Minibinder edits against an S-adenosylmethionine decarboxylase proenzyme

The starting design is a helical minibinder of 79 residues, set against the S-adenosylmethionine decarboxylase proenzyme from Pseudonocardiaceae. Every structure and binding effect described here is a prediction, and none has been measured.

Target sequence: MSAVPGTVQTVGLFAGQHVLAELEGVDPALLDDEPFLRRTLAEVLDLAGATVCDVISKQFEPQGVTVLALLSESHASVHTYPERGALFVDVFTCGTRAKPERAVELLTEALRPTSAQVQTINRGEAEAPADGHREGAS

Starting binder sequence: GPSPEEQARARRIFEAFKAMAKERGLEEVLEPYSVEEVAENLSALISALIFLLVAVGAKYGENDPDYKRVKEAIRELKQ

The predicted pose of the binder on its target:
Amino acid sequence: MSAVPGTVQTVGLFAGQHVLAELEGVDPALLDDEPFLRRTLAEVLDLAGATVCDVISKQFEPQGVTVLALLSESHASVHTYPERGALFVDVFTCGTRAKPERAVELLTEALRPTSAQVQTINRGEAEAPADGHREGAS
Amino acid sequence: GPSPEEQARARRIFEAFKAMAKERGLEEVLEPYSVEEVAENLSALISALIFLLVAVGAKYGENDPDYKRVKEAIRELKQ
């Protein structure tokens, strides 16, 4: 019996965590290595609990790589600038199994930047801390 | 910093995977890392193991027993 309004079946909560990072001081050779970036992104996402469904990438001229990873409930991407030793990262995941901050942490450890700026944004409905019921009488 | 016990563990892990890398023709992957750096900095050990994981996967595939061993080591170090 569906006694609680709006919560009949929670398939795919409308909630996610989006981690944005700017990494600088990375070896330019790594940032222009498309096969390495494809595999490294997929590996850190898997280690962080995400399921990688597909990976699309492009090697640009004269340099630079973009990698897009399709995850079972979201995405991740890197966009590299070898000429600046820098890259943009974004990892968005829904649910609680995947840990996008963990994925960015692992990627940062792999790339060993000299500086990183990381921002986490909670999107949609936050974890539902709604207490079941109060009793109370006031 | 890490305790002497933690440093000893990091050295053992690094040396085991360095030996494996040599046997698999991947010794150059770990050459940028020194035992001292790895012992003093867990992040350096994790970096080294991720590079090795990527290299083993690319050369031997994800079903390779050594790929699985490297991956498990990373999981254990991070948990």

The binder sits on a mostly helical surface. Its helix 4 lays Ile50, Phe51, Leu53 and Val54 against target residues that include Phe36, Glu43, Leu106 and Ala110. Its helix 5 places Ile74 on target Leu47 and brings Lys71, Arg75 and Lys78 to acidic target side chains, while binder Glu37 pairs with target Arg112. Each mutant is made from, and compared with, the best design so far, called the template. Edited residues always belong to the binder.

1. Lys78→Pro is predicted to impair binding. Near the end of helix 5, the lysine forms salt bridges with target Glu105 and Glu109 and rests on target Leu106. Proline has neither the charge nor the reach, and makes no lasting contact. Binder Gln79 now touches target Arg102, apparently too little to compensate.

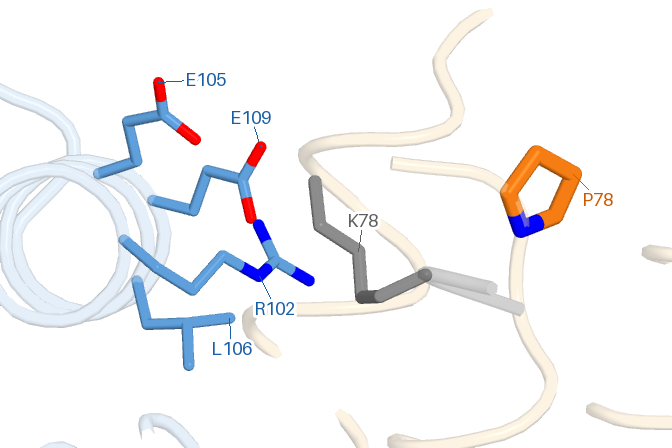
Lys78→Pro near target Arg102, Glu105, Leu106 and Glu109, with the old side chain gray, the new one orange and target residues blue. In every panel, a dashed line is a polar contact in that particular model; only those that persist from model to model count as bonds in the text.

2. With Leu53→His and Ile74→Val together, the mutant ranks far lower. In the template, Leu53 of helix 4 lies against target Glu43, and Ile74 of helix 5 against target Leu47. The mutant cannot be placed on the target with confidence, so it offers no new contacts to read, and the two edits cannot be separated here.

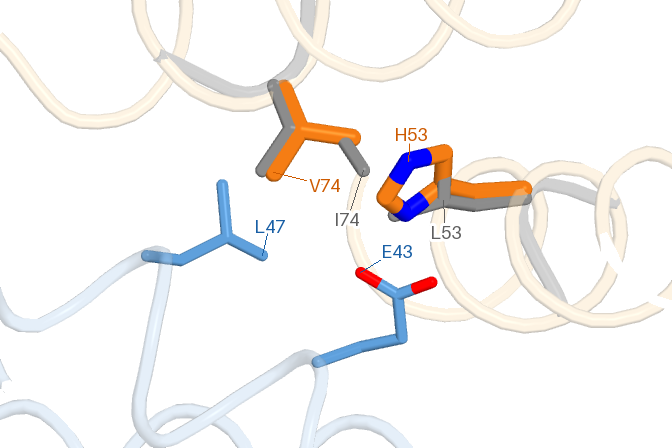
Leu53→His and Ile74→Val, overlaid on the template's pose, beside target Glu43 and Leu47.

3. Leu53→Asp makes the modelled interaction weaker. Aspartate still touches target Glu43, but now puts one negative charge beside another, and repulsion is a likely cost. Nearby contacts shift too, with binder Val54 settling against Glu43 and binder Tyr67 no longer packing there.

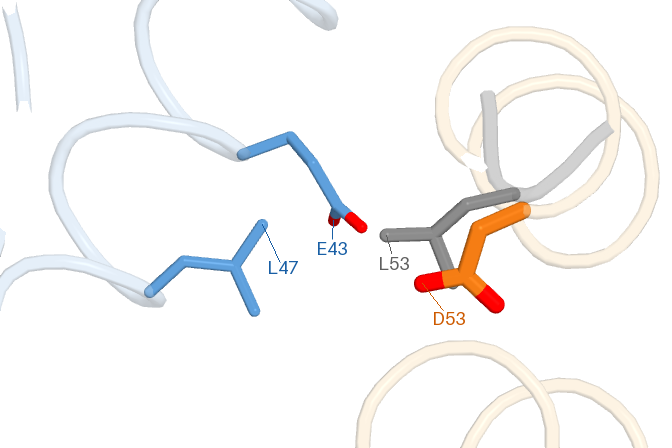
Leu53→Asp beside target Glu43 and Leu47.

4. Ile74→Met is expected to hurt badly. The isoleucine's contact with target Leu47 gives way to a complex with no reliable pose. Both side chains are hydrophobic, which suggests that shape matters here, methionine being longer, unbranched and more flexible.

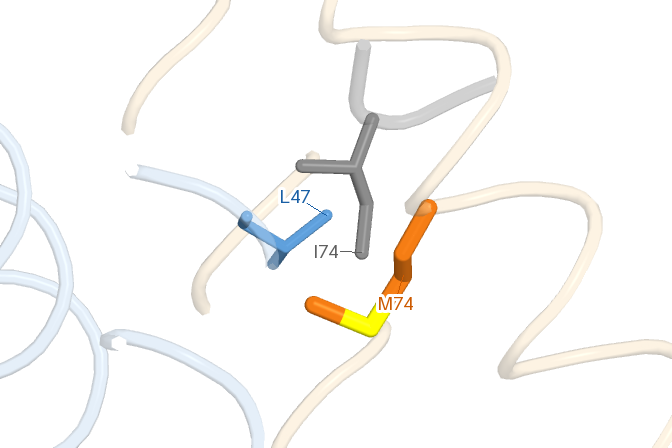
Ile74→Met beside target Leu47.

5. Ile46→Val with Tyr67→Arg is predicted to improve binding. On helix 4, valine keeps the isoleucine's contact with target Glu109. On helix 5, arginine trades the tyrosine's hydrogen bond and packing at target Glu43 for a salt bridge, while binder Lys71 loses its own bridge to that residue. The new charge pair is a plausible benefit, though neither edit is tested alone. Both go into the template.

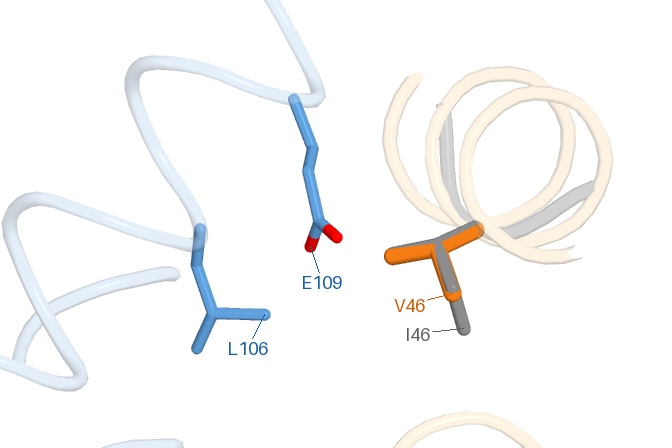
Ile46→Val beside target Leu106 and Glu109.

6. After Lys71→Leu, the modelled interaction gets much weaker. This helix 5 lysine does two jobs, with its carbon chain lying on target Leu47 and its amino group pairing with target Asp46. Leucine does only the first, so the charged tip appears to matter greatly.

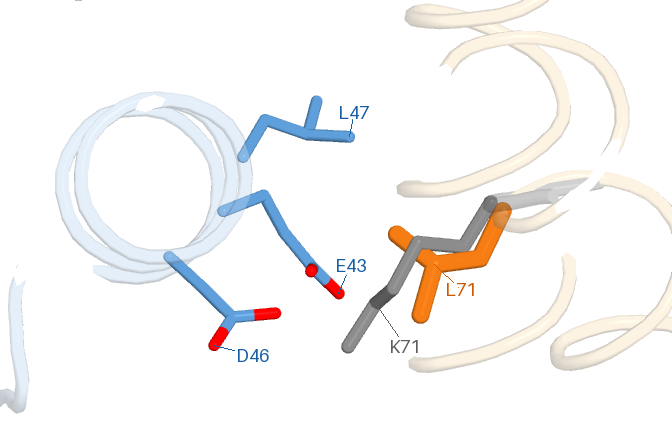
Lys71→Leu near target Glu43, Asp46 and Leu47.

7. The mutant combining Ala58→Asp and Lys78→Arg ranks lower. At position 58 of helix 4, aspartate leans on target Arg39 as alanine does, without forming a salt bridge. Binder Arg78 keeps the bridge to target Glu109 but loses target Glu105 and Leu106. It makes a backbone hydrogen bond with target Arg102, yet also sits close to that residue's positive charge. Keeping the charge at 78 does not preserve the lysine's contacts, although either edit could cause the drop.

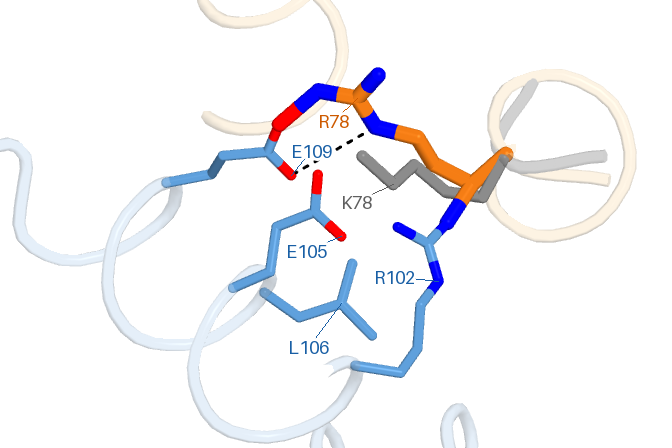
Lys78→Arg among target Arg102, Glu105, Leu106 and Glu109.

8. Ile74→Ala is predicted to impair binding severely. Alanine is too short to stay in touch with target Leu47, and probably leaves a gap. Binder Gly57 gains a backbone hydrogen bond to target Arg39, and binder Lys71 regains target Glu43, but these polar contacts do not seem to replace the hydrophobic one.

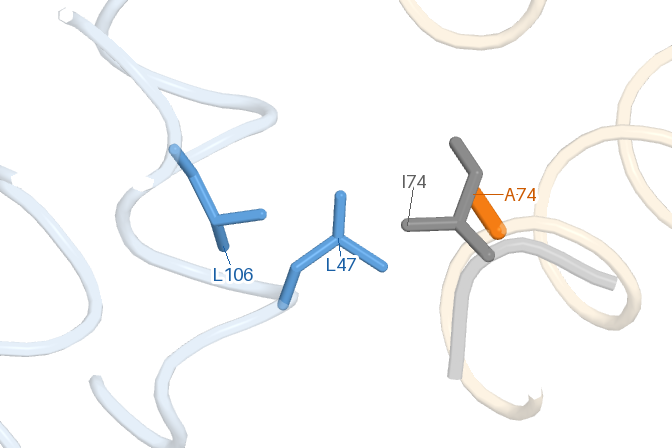
Ile74→Ala near target Leu47 and Leu106.

9. Val46→Tyr plus Phe51→Tyr ranks far below the template. Both helix 4 positions keep their partners, target Glu109 for 46 and target Leu30 and Phe36 for 51. Binder Tyr51 even adds packing and a hydrogen bond to the backbone at target Ala110, while binder Lys78 slips off target Leu106. These contacts do little to explain so large a drop; crowding or a partly buried hydroxyl may be involved.

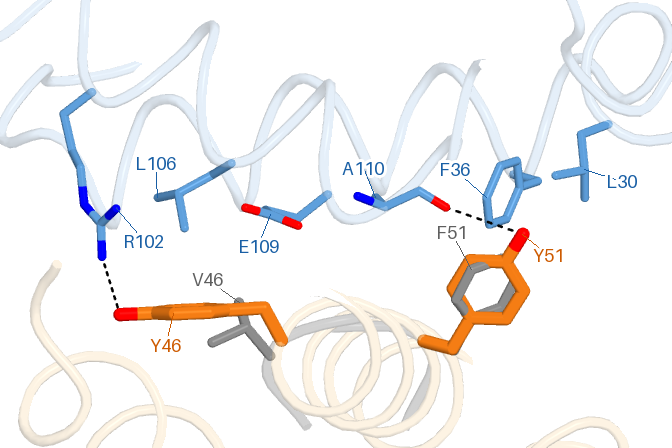
Val46→Tyr and Phe51→Tyr with target Leu30, Phe36, Arg102, Leu106, Glu109 and Ala110.

10. Ser43→Val and Ala58→Asn, both on helix 4, are together expected to hurt. Valine firms up the serine's faint contact with target Glu109, and asparagine adds a hydrogen bond to target Arg39, as does the backbone of binder Gly57. However, binder Ser47 loses its hydrogen bond to the backbone of target Glu109, and binder Arg67 ends up near the like-charged target Arg39. These indirect costs may outweigh the local gains.

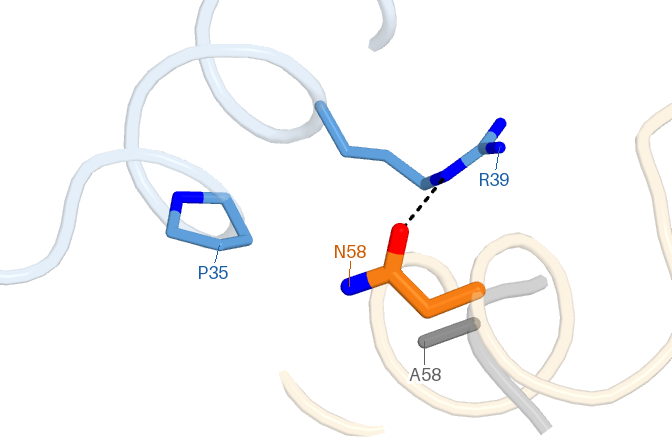
Ala58→Asn beside target Pro35 and Arg39.

11. Glu37→His with Ala58→Val leaves the modelled interaction much weaker. On helix 3, histidine gives up the glutamate's salt bridge to target Arg112 and finds no steady partner. Valine, though larger than alanine, only grazes target Arg39, and binder Arg67 again approaches that positive charge. The lost bridge is a reasonable suspect, but both sites lose contact.

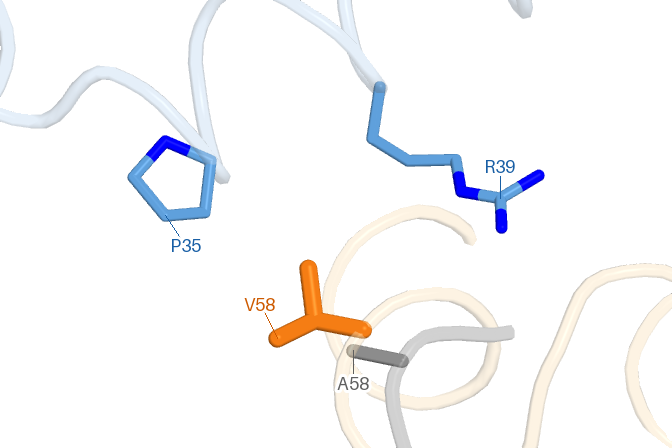
Ala58→Val near target Pro35 and Arg39.

12. Ile50→Tyr and Arg67→Tyr are jointly predicted to impair binding sharply. The template's Ile50, on helix 4, fits against target Leu106 and Ala110, and its Arg67 pairs with target Glu43. No dependable pose emerges for the mutant. Since the starting design docks with tyrosine at 67, the bulky ring at 50 is the likelier cause.

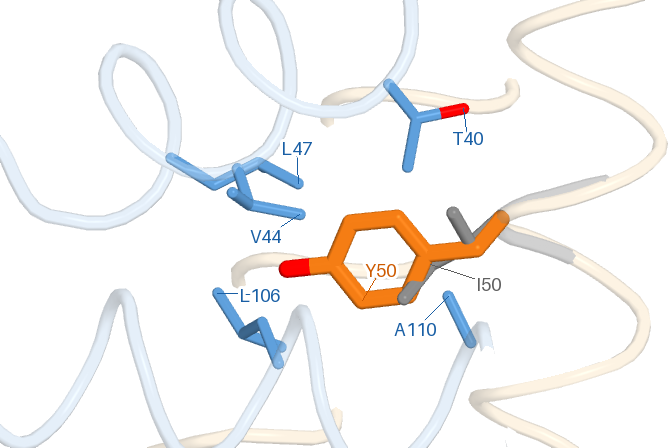
Ile50→Tyr, overlaid on the template's pose, among target Thr40, Val44, Leu47, Leu106 and Ala110.

13. Val46→Arg combined with Val54→Phe ranks far lower. These helix 4 valines lie close against the target, 46 on its Glu109 and 54 on its Phe36, Arg39 and Thr40. With both enlarged, the binder's placement becomes uncertain. Arginine could in principle pair with the glutamate, but there may be too little room for one or both new side chains.

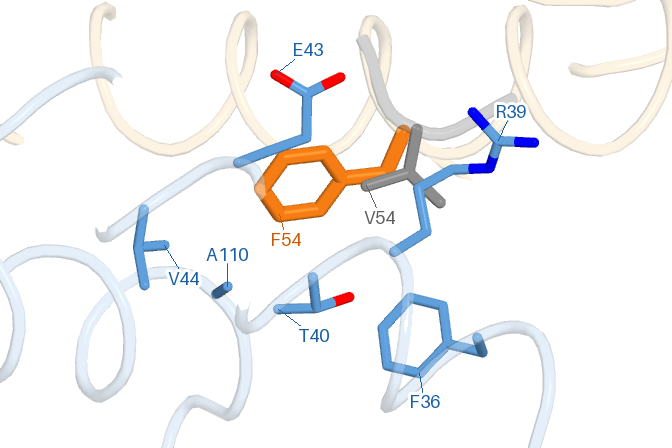
Val54→Phe among target Phe36, Arg39, Thr40, Glu43, Val44 and Ala110.

14. Leu53→Lys is expected to hurt greatly. Although the leucine's partner is the acidic target Glu43, a positive charge here yields no trustworthy pose. Aspartate also ranks lower at this position, so it seems to suit uncharged packing, perhaps because a charge of either sign is costly to bury.

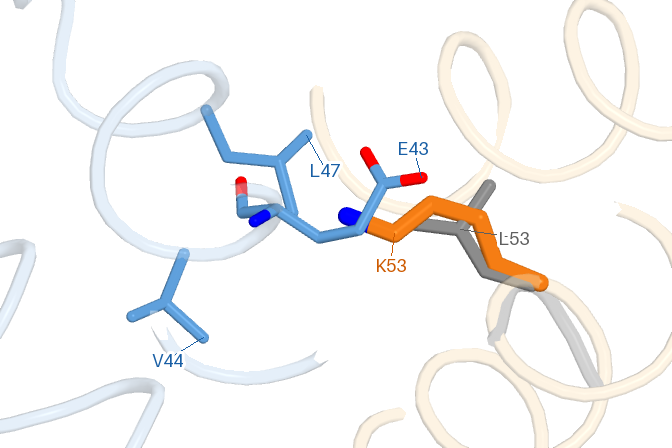
Lys in place of binder Leu53, overlaid on the template's pose, near target Glu43, Val44 and Leu47.

15. Tyr33→Glu with Arg75→Leu leaves predicted binding about the same. In a binder loop, glutamate turns the tyrosine's light touch on target Arg112 into a salt bridge. On helix 5, Arg75 only brushes target Asp46 and Leu47 in this template, whereas leucine settles on Leu47. Binder Arg67 also picks up target Asp46. The added contacts bring no clear gain, and neither edit is kept.

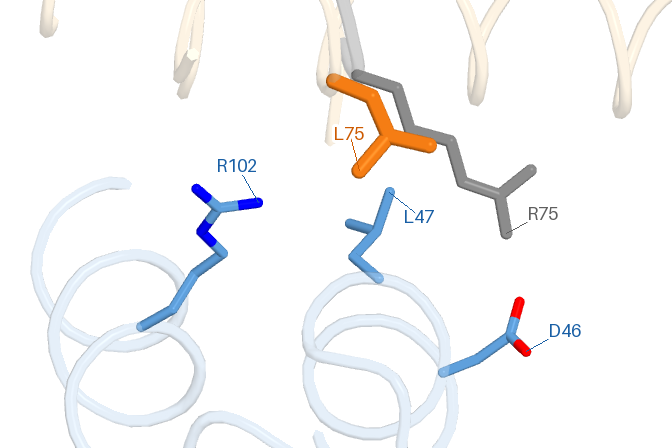
Arg75→Leu near target Asp46, Leu47 and Arg102.

16. With Arg67→Leu and Lys78→Gly, the modelled interaction gets far weaker. Leucine loses the salt bridge to target Glu43, which binder Lys71 takes over. Glycine abandons target Glu105, Leu106 and Glu109 and scarcely reaches target Arg102. The loss at 78 resembles that with proline and probably contributes, but its share cannot be separated.

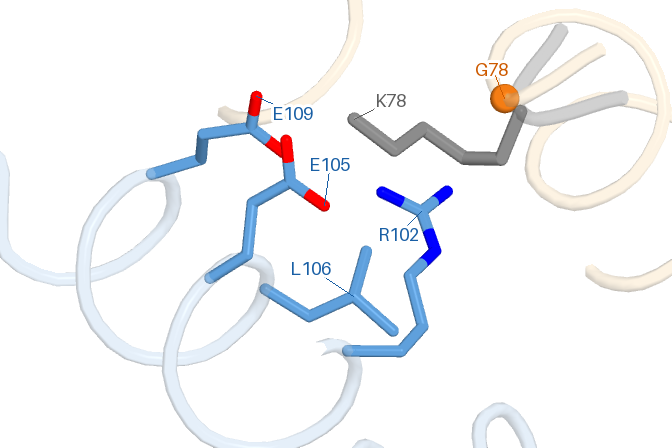
Lys78→Gly near target Arg102, Glu105, Leu106 and Glu109.

17. Leu53→Val together with Val70→Ile is expected to help. The smaller, still nonpolar residue at 53 stays against target Glu43, and binder Lys71 recovers its salt bridge there. Position 70, on helix 5, has no steady target contact before or after, so any effect is presumably through the binder's own packing. The credit belongs to the pair, and both edits join the template.

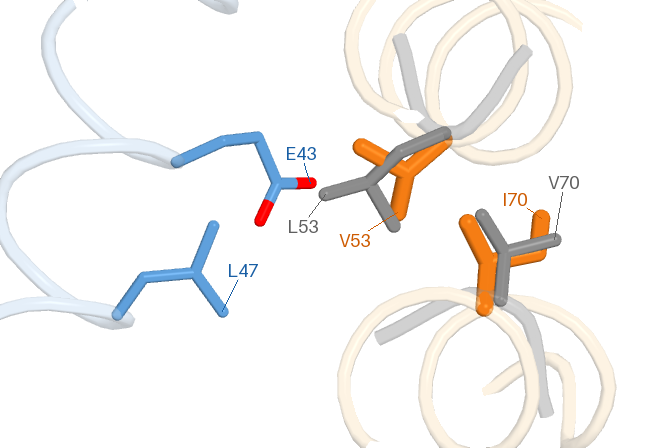
Leu53→Val and Val70→Ile with target Glu43 and Leu47.

18. Arg67→Gly plus Ile74→Val ranks about level with the template. Glycine drops the salt bridge to target Glu43, valine holds on to target Leu47, and binder Lys78 adds a backbone hydrogen bond with target Arg102. Arg67 thus looks dispensable in this setting, perhaps because binder Lys71 also pairs with Glu43. Valine, branched like isoleucine, appears tolerable at 74, which points toward His53 as the trouble in mutant 2, although the template differs. The template stays unchanged.

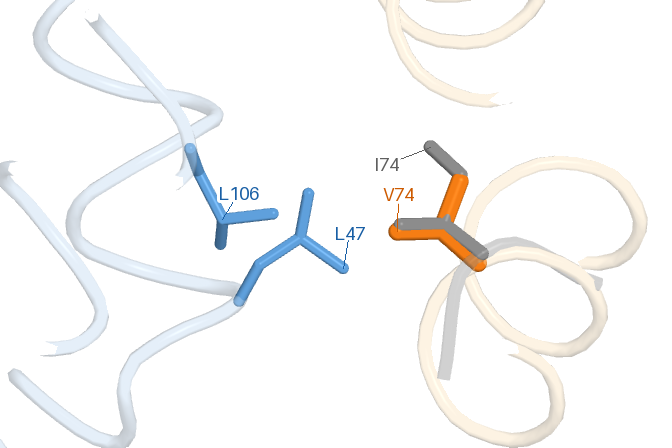
Ile74→Val near target Leu47 and Leu106.

19. Phe51→Met makes the modelled interaction stronger. Methionine keeps the contact with target Phe36 and gives up the one with target Leu30, while binder Tyr33 now rests on target Arg112. A slimmer, flexible hydrophobic chain may let helix 4 seat more comfortably than a rigid ring does. The edit is carried forward.

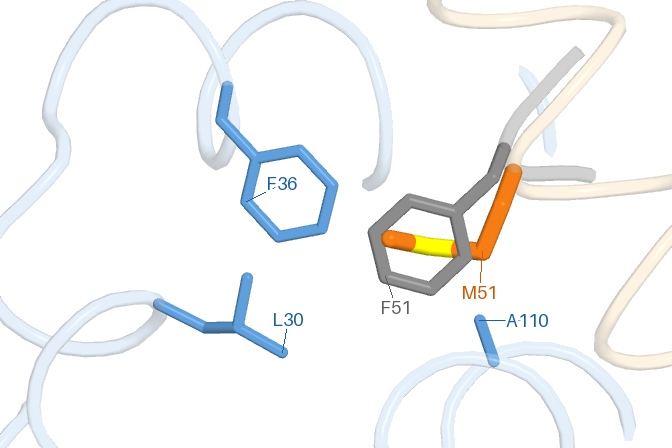
Phe51→Met among target Leu30, Phe36 and Ala110.

Mutant 19 is the best design overall, carrying Ile46→Val, Phe51→Met, Leu53→Val, Tyr67→Arg and Val70→Ile. It ranks far above the starting design, and its interface is predicted with confidence.

Final binder sequence: GPSPEEQARARRIFEAFKAMAKERGLEEVLEPYSVEEVAENLSALVSALIMLVVAVGAKYGENDPDRKRIKEAIRELKQ

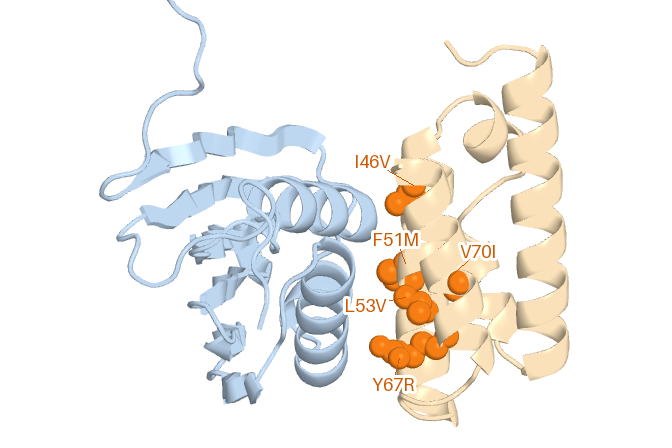
The whole final complex, with the target pale blue, the binder pale orange and side chains that differ from the start as orange spheres.

Against this target, the predictions favor a closely fitted nonpolar centre of modest side chains. On binder helix 4, that means Val46 on target Glu109, Ile50 on target Leu106 and Ala110, Met51 on target Phe36, Val53 on target Glu43, and Val54 on target Phe36, Arg39 and Thr40. Binder position 74 calls for a branched hydrophobic residue, isoleucine or possibly valine, to cover target Leu47.

Around that centre, they favor long, complementary charged side chains. Binder Lys71 serves target Glu43 and Asp46, and binder Lys78 serves target Glu105 and Glu109, each also laying its carbon chain on a target leucine. Binder Glu37 pairs with target Arg112, and binder Ser47 hydrogen-bonds to the backbone of target Glu109. The binder's arginines at 67 and 75 add salt bridges but appear more replaceable.

The predictions argue against either charge at binder position 53, methionine or alanine at 74, and removing the lysine at 71 or 78. Bulky residues at 46, 50 and 54, tyrosine at 51 and anything larger than alanine at 58 also look unpromising, although that evidence comes only from paired edits.